Mutating a minibinder against a plasmid stabilization protein

The target is a plasmid stabilization protein from Geobacteraceae.

Target sequence: MNIRFLEPAQNELDDAFDWYEMEQSGLGHRFLAEIQSALKRITVFPDSCSVIAPGLRRCMTRKFPYILVYGVERDTVIVVAVAHMHRRPRYWQGR

Starting binder sequence: SFLDQLSPEELRVYFELYGQAMAEARAFLAEMGESPDDPAAWSEESREELAWIMGEFRATVKAYVIKHRYLEEERRQ

Co-folded model of the target and the binder:
């Protein structure tokens, strides 16, 4: 499967990378490795993540507090957003 | 307004997602023993959760519109 980042998602990825590198040299590269790992899981199991809207799914990264918002069209994973996972009271309390 | 900028298909998805967000908000208020008809009496916890729910709704609509318009543009080519 092919992967395509739409411009908003690419900008978010770049901003997150820069933020982590400013916090600690090399941390941005670990963040990128986690994003690549999540994308690999998506390409192997494209229907495994939660549907949030018609043709749109959300997948959580494991080691960083980020979510990938994507859709699948033909053989392409279209990444629409790379968003920081905000703390929500119910999600953190009702695990 | 933002709604005036949406196509008919985008509007249908908007209101579907809005209905889901409102159902989630009402369910949370019911769990807290609070009425949706009396916002002045809502607890701070309920206000924060409802704000979170509405924020997630807006973010999801935005993501959907971005994807939908990308696909529409691609089909024109």
């Amino acid at each position: 499967m092919n992967i395509r980042f739409l411009e908003p998602a690419q900008n978010e990825l770049d901003d997150a990378f820069d933020w982590y590198e400013m916090e600690q040299s090399g941390l941005g590269h670990r963040f990128l490795a986690e994003i690549q790992s999540a994308l690999k899981r998506i390409t192997v199991f494209p229907d495994s993540c939660s549907v949030i809207a018609p043709g749109l799914r959300r997948c959580m990264t494991r080691k960083f507090p980020y979510i990938l918002v994507y859709g699948v069209e033909r053989d392409t994973v279209i990444v629409v957003a790379v968003a920081h996972m905000h703390r929500r009271p119910r999600y953190w309390q009702g695990r | 307004s933002f709604l005036d900028q949406l196509s008919p298909e985008e509007l249908r998805v908007y209101f579907e997602l809005y209905g889901q967000a409102m159902a989630e908000a009402r369910a949370f208020l019911a769990e807290m023993g609070e009425s949706p008809d009396d916002p002045a009496a809502w607890s701070e916890e309920s206000r924060e959760e409802l704000a979170w729910i509405m924020g997630e709704f807006r973010a999801t609509v935005k993501a959907y519109v971005i994807k939908h318009r990308y696909l529409e543009e691609e089909r024109r080519q």

All structures and binding effects described here come from computation, not measurement.

1. Problem: Is predicted binding tighter or looser after the binder mutations V13F and E16K? Solution: Much looser, so the starting design remains the parent, the best so far. In helix 1, F13 keeps valine's contact with target P54 and adds A53, while K16 gives up a glancing touch on P54. Binder L17 loses A53, suggesting that the larger ring displaces its neighbor.

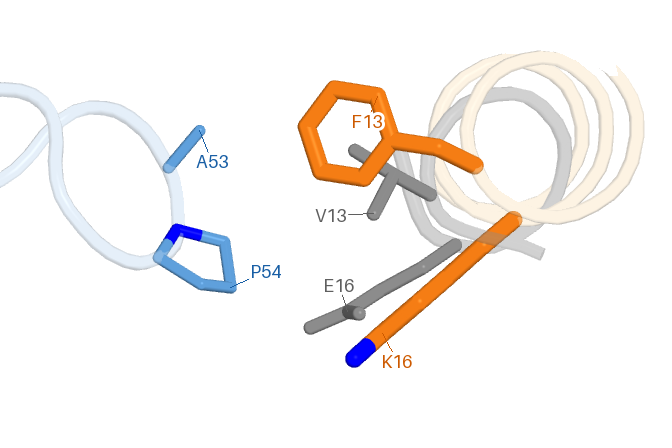
V13F and E16K near target A53 and P54, with old side chains gray, new ones orange and target residues blue. The close-ups each come from a single predicted structure, whose polar contacts are dashed; the text counts only contacts that most of the models share.

2. Problem: Is the binder with A63P and E74A modelled as weaker or stronger? Solution: Far weaker, with no reliable placement on the target. In the parent's helix 2, A63 grazes target L56, V69 and V80, and E74 forms a salt bridge with target R74. Proline may disrupt the helix, though the lost bridge could also matter.

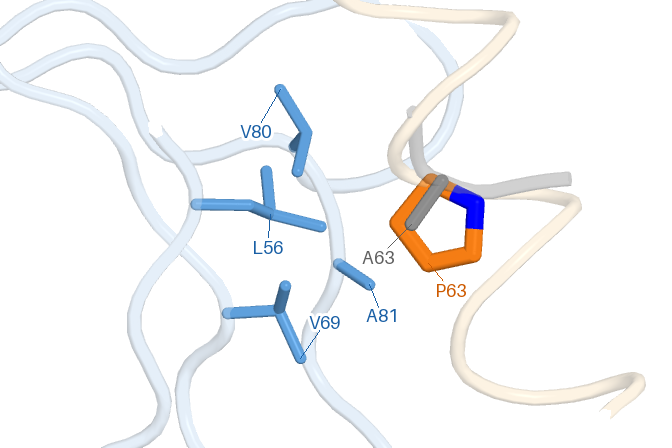
A63P beside target L56, V69, V80 and A81.

3. Problem: Imagine the parent with E49D and K67G. How would its predicted affinity compare? Solution: Much lower, and its binding position is uncertain. In the parent's helix 2, E49 pairs with target R88 and rests on R90, while K67 lies against target G55, L56 and V80. Aspartate shortens the reach, and glycine removes a side chain and may destabilize the helix.

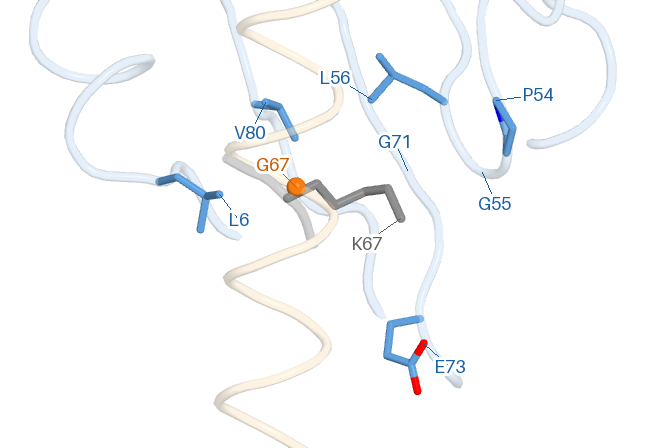
K67G among target L6, P54, G55, L56, G71, E73 and V80.

4. Problem: Would you keep or drop the variant with E45P and E56K? Solution: Drop it; predicted binding suffers badly, and no convincing complex emerges. Originally, E45 only brushes target Q93, but E56 forms a salt bridge with target R58. Charge repulsion from lysine or a proline distorting helix 2 could be responsible.

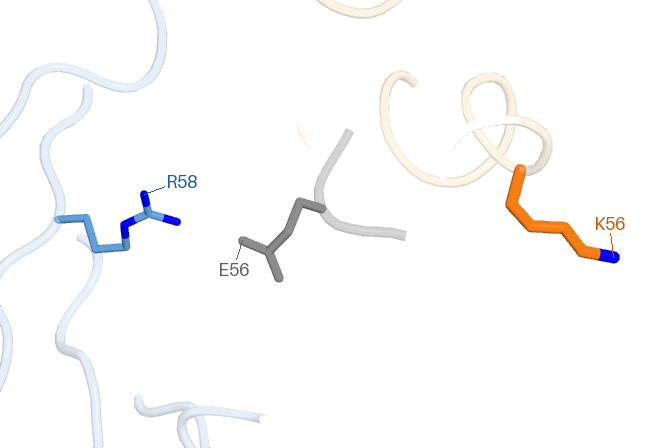
E56K near target R58, with the variant overlaid on the parent's pose.

5. Problem: Would a variant with I66V and E74A lose grip? Solution: Yes, its predicted grip loosens. In helix 2, I66 spans target P8 and V80, whereas the shorter valine reaches only V80. A74 forfeits the bridge to target R74. Binder Y64 gains contact with target A53, apparently too little to compensate.

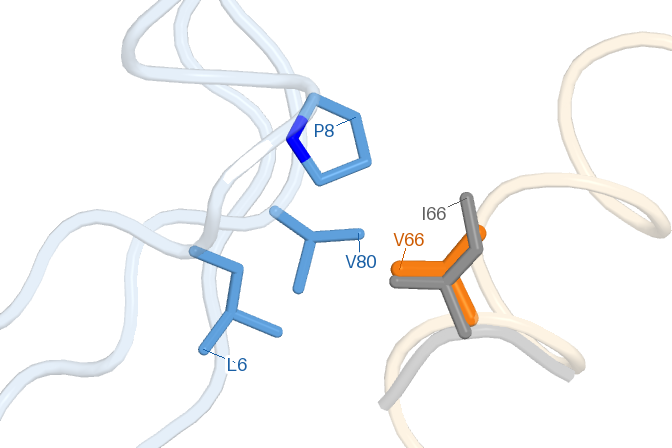
I66V near target L6, P8 and V80.

6. Problem: Do the predictions give tighter or looser binding after L17Y and E45T? Solution: Far looser. In helix 1, Y17 extends leucine's contact with target A53 to P54, which binder V13 then loses. T45 gives up a faint touch on target Q93. As in step 1, an aromatic ring may crowd this patch.

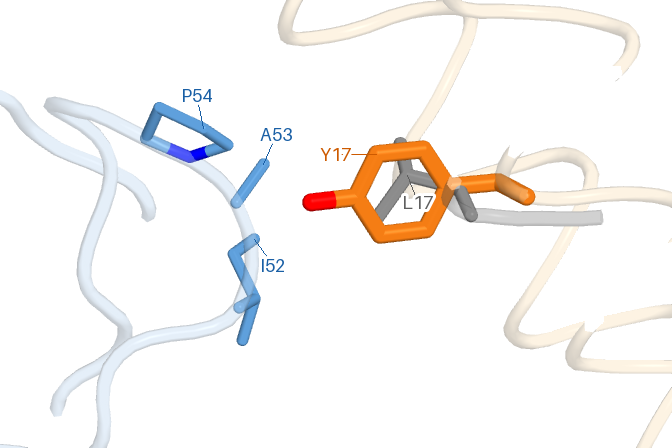
L17Y beside target I52, A53 and P54.

7. Problem: Is the binder with E24Y and Y70M predicted to be weaker or stronger? Solution: Much weaker, without a trustworthy bound arrangement. In the parent, E24 of helix 1 pairs with target R88, while Y70 of helix 2 hydrogen-bonds to target R4 and covers R4, L6 and I78. Losing either the charge or the flat ring could explain the result.

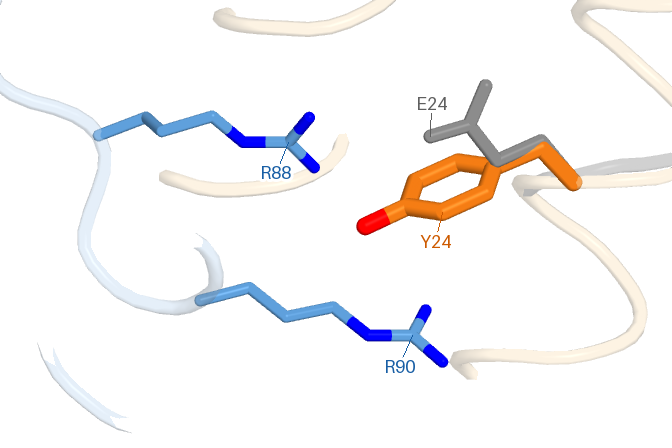
E24Y near target R88 and R90, with the variant overlaid on the parent's pose.

8. Problem: Suppose only W52D and Y64F separate a variant from the parent. How does its computed affinity compare? Solution: It is lower. In helix 2, D52 trades tryptophan's packing on target R88 for a salt bridge with R87. F64 settles on target P54, which tyrosine only skimmed. The new bridge may be a poor substitute for a broad ring.

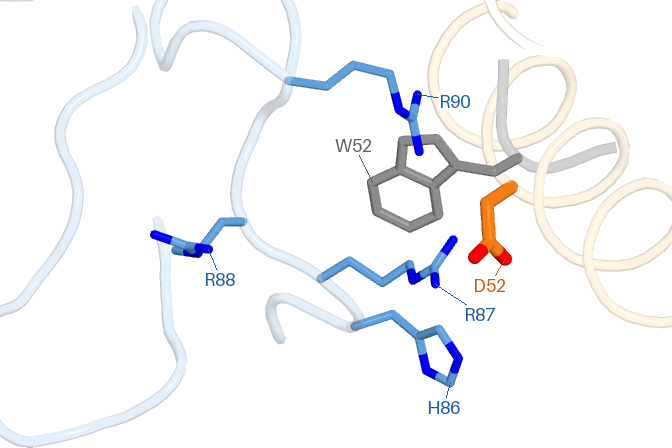
W52D beside target H86, R87, R88 and R90.

9. Problem: Would you keep or drop I66F with K67Y? Solution: Keep it; predicted binding improves, and this becomes the parent. In helix 2, F66 retains target P8 and exchanges V80 for L6. Y67 retains target L56 and V80, leaves G55, and reaches G71 and I78. Binder Y64 also settles onto target A53 and P54. A ring at 67 plausibly suits this largely nonpolar strand surface better than lysine.

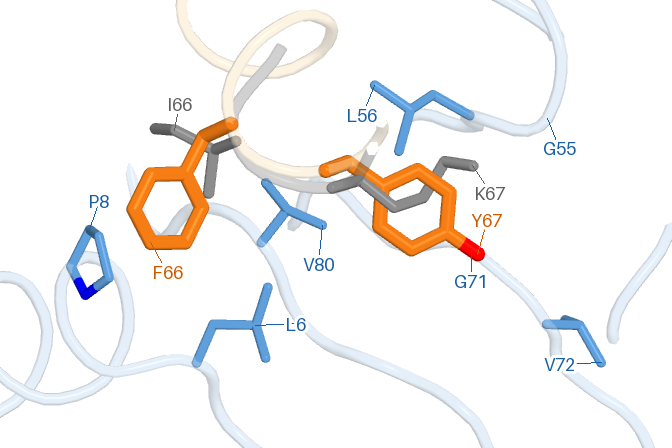
K67Y and I66F against target L6, P8, G55, L56, G71, V72 and V80.

10. Problem: Would I53F with Y70F cost the binder its grip? Solution: No, its modelled grip is about the same, and the parent stays. Position 53 in helix 2 makes no lasting target contact either way. F70 loses the hydrogen bond to target R4 but still covers R4, L6 and I78, while binder E74 gains a bridge to R4. The ring seems more important than its hydroxyl.

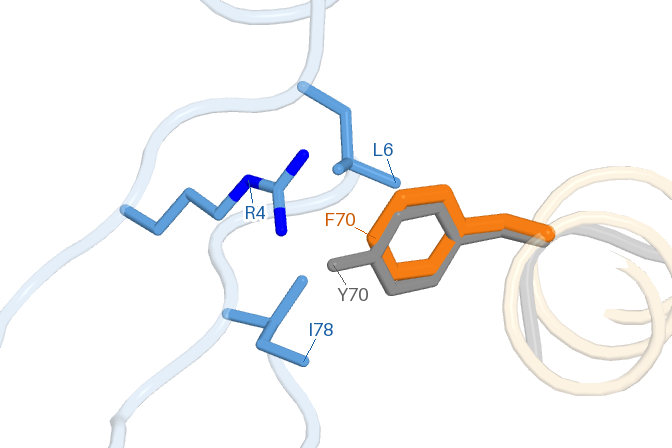
Y70F against target R4, L6 and I78.

11. Problem: Is computed binding tighter or looser after A63Q and L71E? Solution: Looser. In helix 2, Q63 presses on target V69 and A81, placing a polar group on nonpolar surface. L71 rested against target E73, so E71 brings like charges together. Either mismatch could hurt, and binder Y70 also loses its packing on target R4.

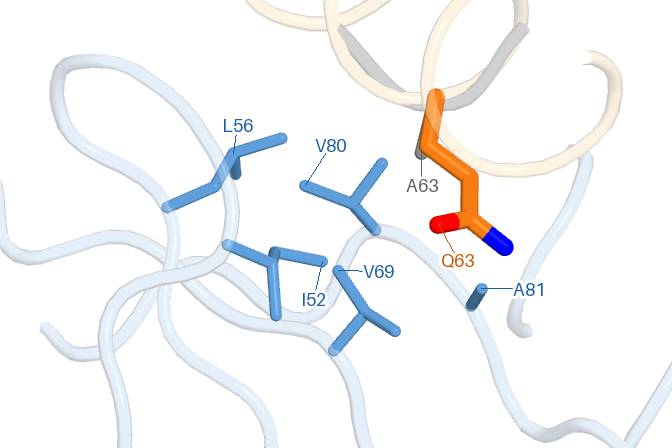
A63Q among target I52, L56, V69, V80 and A81.

12. Problem: Is the binder with F66N and L71F expected to be weaker or stronger? Solution: Far weaker. F66 sat against target L6 and P8, which the small, polar asparagine hardly reaches. F71 touches target E73 just as leucine did. Lost nonpolar packing at 66 is the likelier cause, although the mutations are not separated.

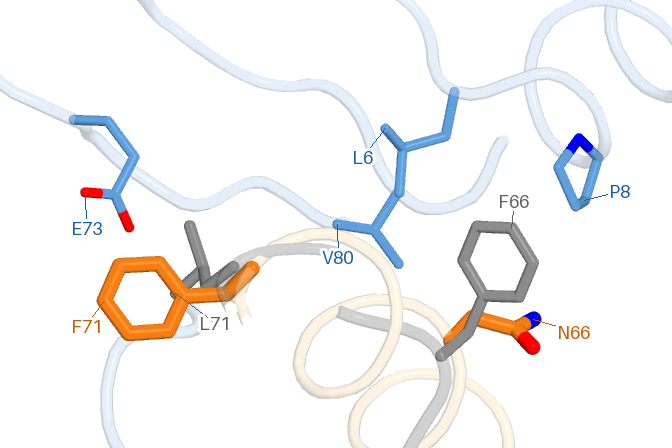
F66N and L71F near target L6, P8, E73 and V80.

13. Problem: Picture the parent carrying Y64V and Y70W. How would its predicted affinity compare? Solution: Much lower. V64 leaves target A53 and P54 for L56. W70 still covers target R4, L6 and I78 but lacks the hydrogen bond, and binder F28 loses target R90. Since F70 was tolerated without that bond, suspicion falls on tryptophan's bulk or the missing ring at 64.

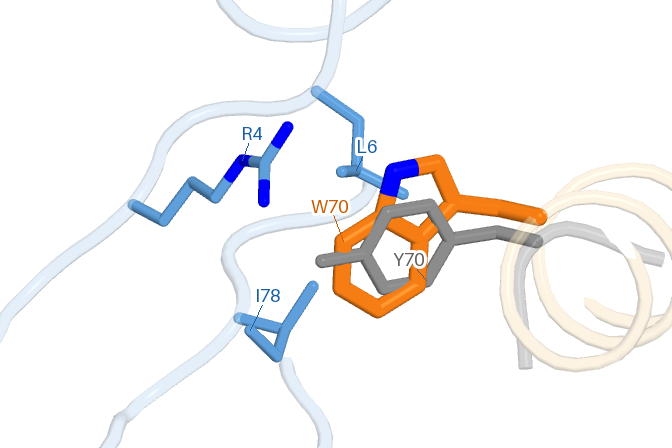
Y70W against target R4, L6 and I78.

14. Problem: Would you keep or drop Y64V with Y70V? Solution: Drop it; modelled binding falls sharply. V64 again moves to target L56, and V70 holds only target L6, releasing R4 and I78. New polar links, from binder Y67 to target E73 and binder E74 to target R4, do not rescue it. Y64V is shared with step 13, so position 70 cannot be blamed alone.

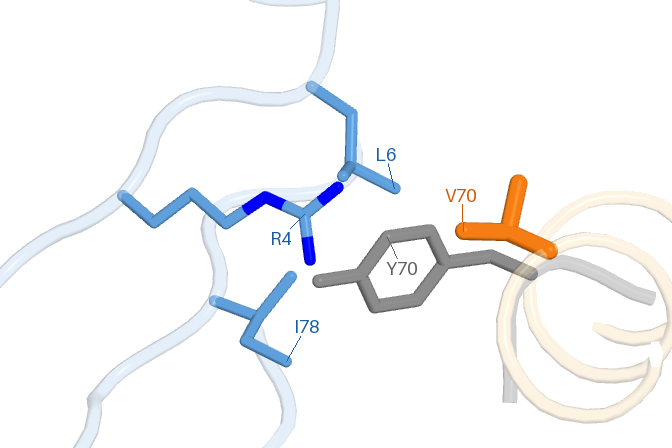
Y70V near target R4, L6 and I78.

15. Problem: Would a variant with E49M and F66I lose grip? Solution: No, its predicted grip tightens, and it becomes the parent. In helix 2, M49 replaces glutamate's salt bridge, by now with target R87, with packing on R88, P89 and W92. The restored I66 returns from target L6 to V80, keeping P8. Binder E31 gains target W92, and binder W52 hydrogen-bonds to target R87's backbone. Flexible, nonpolar methionine may suit this loop, but either mutation could contribute.

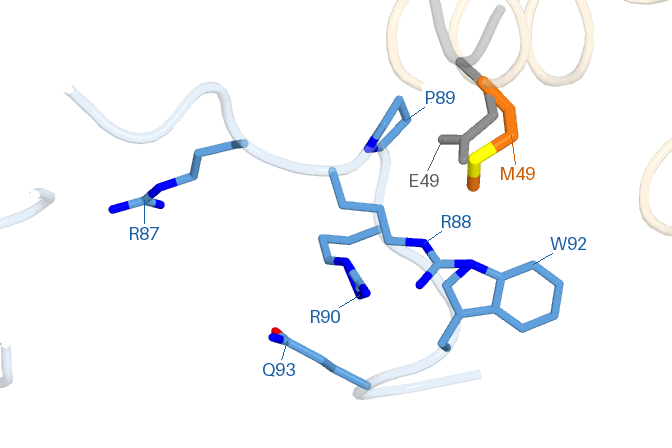
E49M beside target R87, R88, P89, R90, W92 and Q93.

16. Problem: Is predicted binding tighter or looser after A63L and E74V? Solution: Neither, really, so the parent stands. L63 fills in against target V69, V80 and A81, where alanine made little contact, but binder I66 loses target P8. V74 gives up the parent's bridge to target R4, while binder R75 forms one with target E73. Gains and losses may cancel.

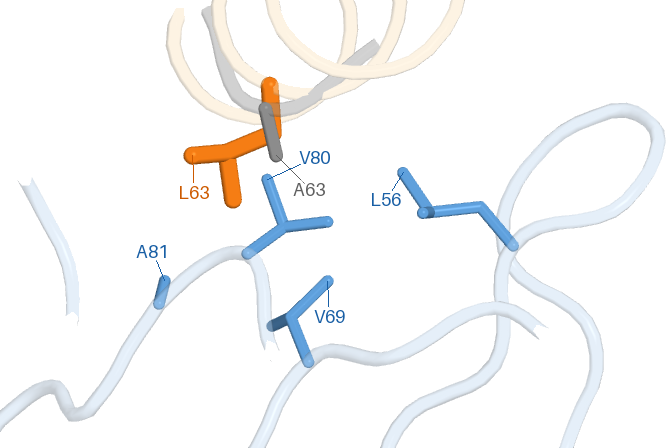
A63L among target L56, V69, V80 and A81.

17. Problem: Is the binder with F28M and E45L modelled as weaker or stronger? Solution: Neither, and the parent is retained. In helix 1, M28 loses phenylalanine's contact with target W92. L45, like glutamate, only skims the target loop around Y91. Binder E24 and E31 also release target R88 and W92, respectively, suggesting that these helix 1 contacts are dispensable here.

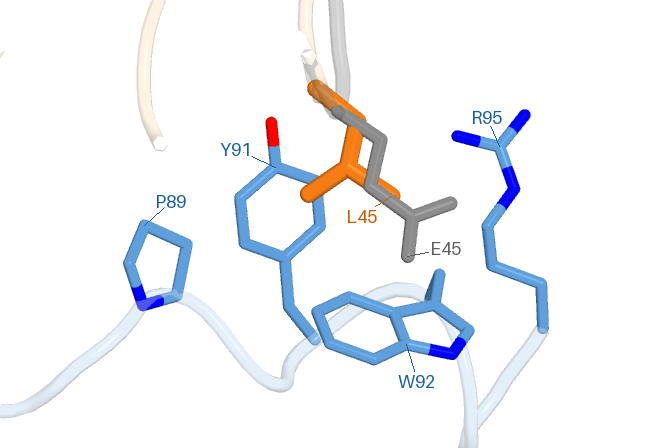
E45L near target P89, Y91, W92 and R95.

18. Problem: Imagine the parent with M49E and Y67F. How would its computed affinity compare? Solution: It is roughly unchanged, and the parent stays. E49 exchanges methionine's loop packing for the bridge to target R87. F67 covers target G55, L56, G71, I78 and V80, just as tyrosine does. This variant differs from the starting design only by K67F, which points to the ring at 67 as the main gain.

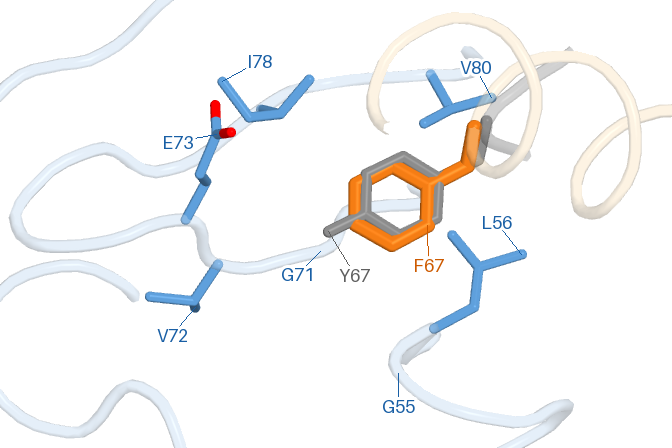
Y67F against target G55, L56, G71, V72, E73, I78 and V80.

The best design overall comes from step 15. It carries E49M and K67Y and is predicted to bind far better than the starting design.

Final binder sequence: SFLDQLSPEELRVYFELYGQAMAEARAFLAEMGESPDDPAAWSEESREMLAWIMGEFRATVKAYVIYHRYLEEERRQ

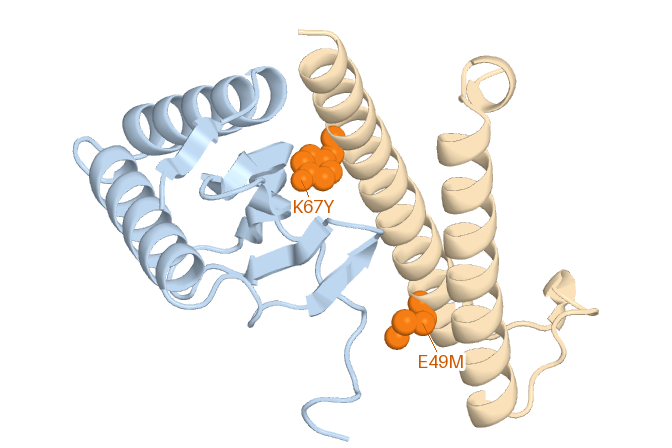
The final complex, with the target pale blue, the binder pale orange and side chains that differ from the start as orange spheres.

The predictions favor a binder whose helix 2 covers the target's nonpolar strand surface. Above all, they favor tyrosine or phenylalanine at binder position 67, over target L56, G71, I78 and V80. Position 66 suits a sizable hydrophobe such as isoleucine against target P8, and position 70 suits tyrosine or phenylalanine across target R4, L6 and I78. The best design also places Y64 on target A53 and P54, W52 along the target's H86 to P89 loop, and E56 opposite target R58. Position 49 accepts methionine or glutamate.

The mutations to avoid were tested in pairs, so the warnings are tentative. The predictions discourage proline or glycine in helix 2, aromatic rings at binder positions 13 and 17, smaller residues at 52, 64, 66 and 70, and like charges facing target R58 or E73.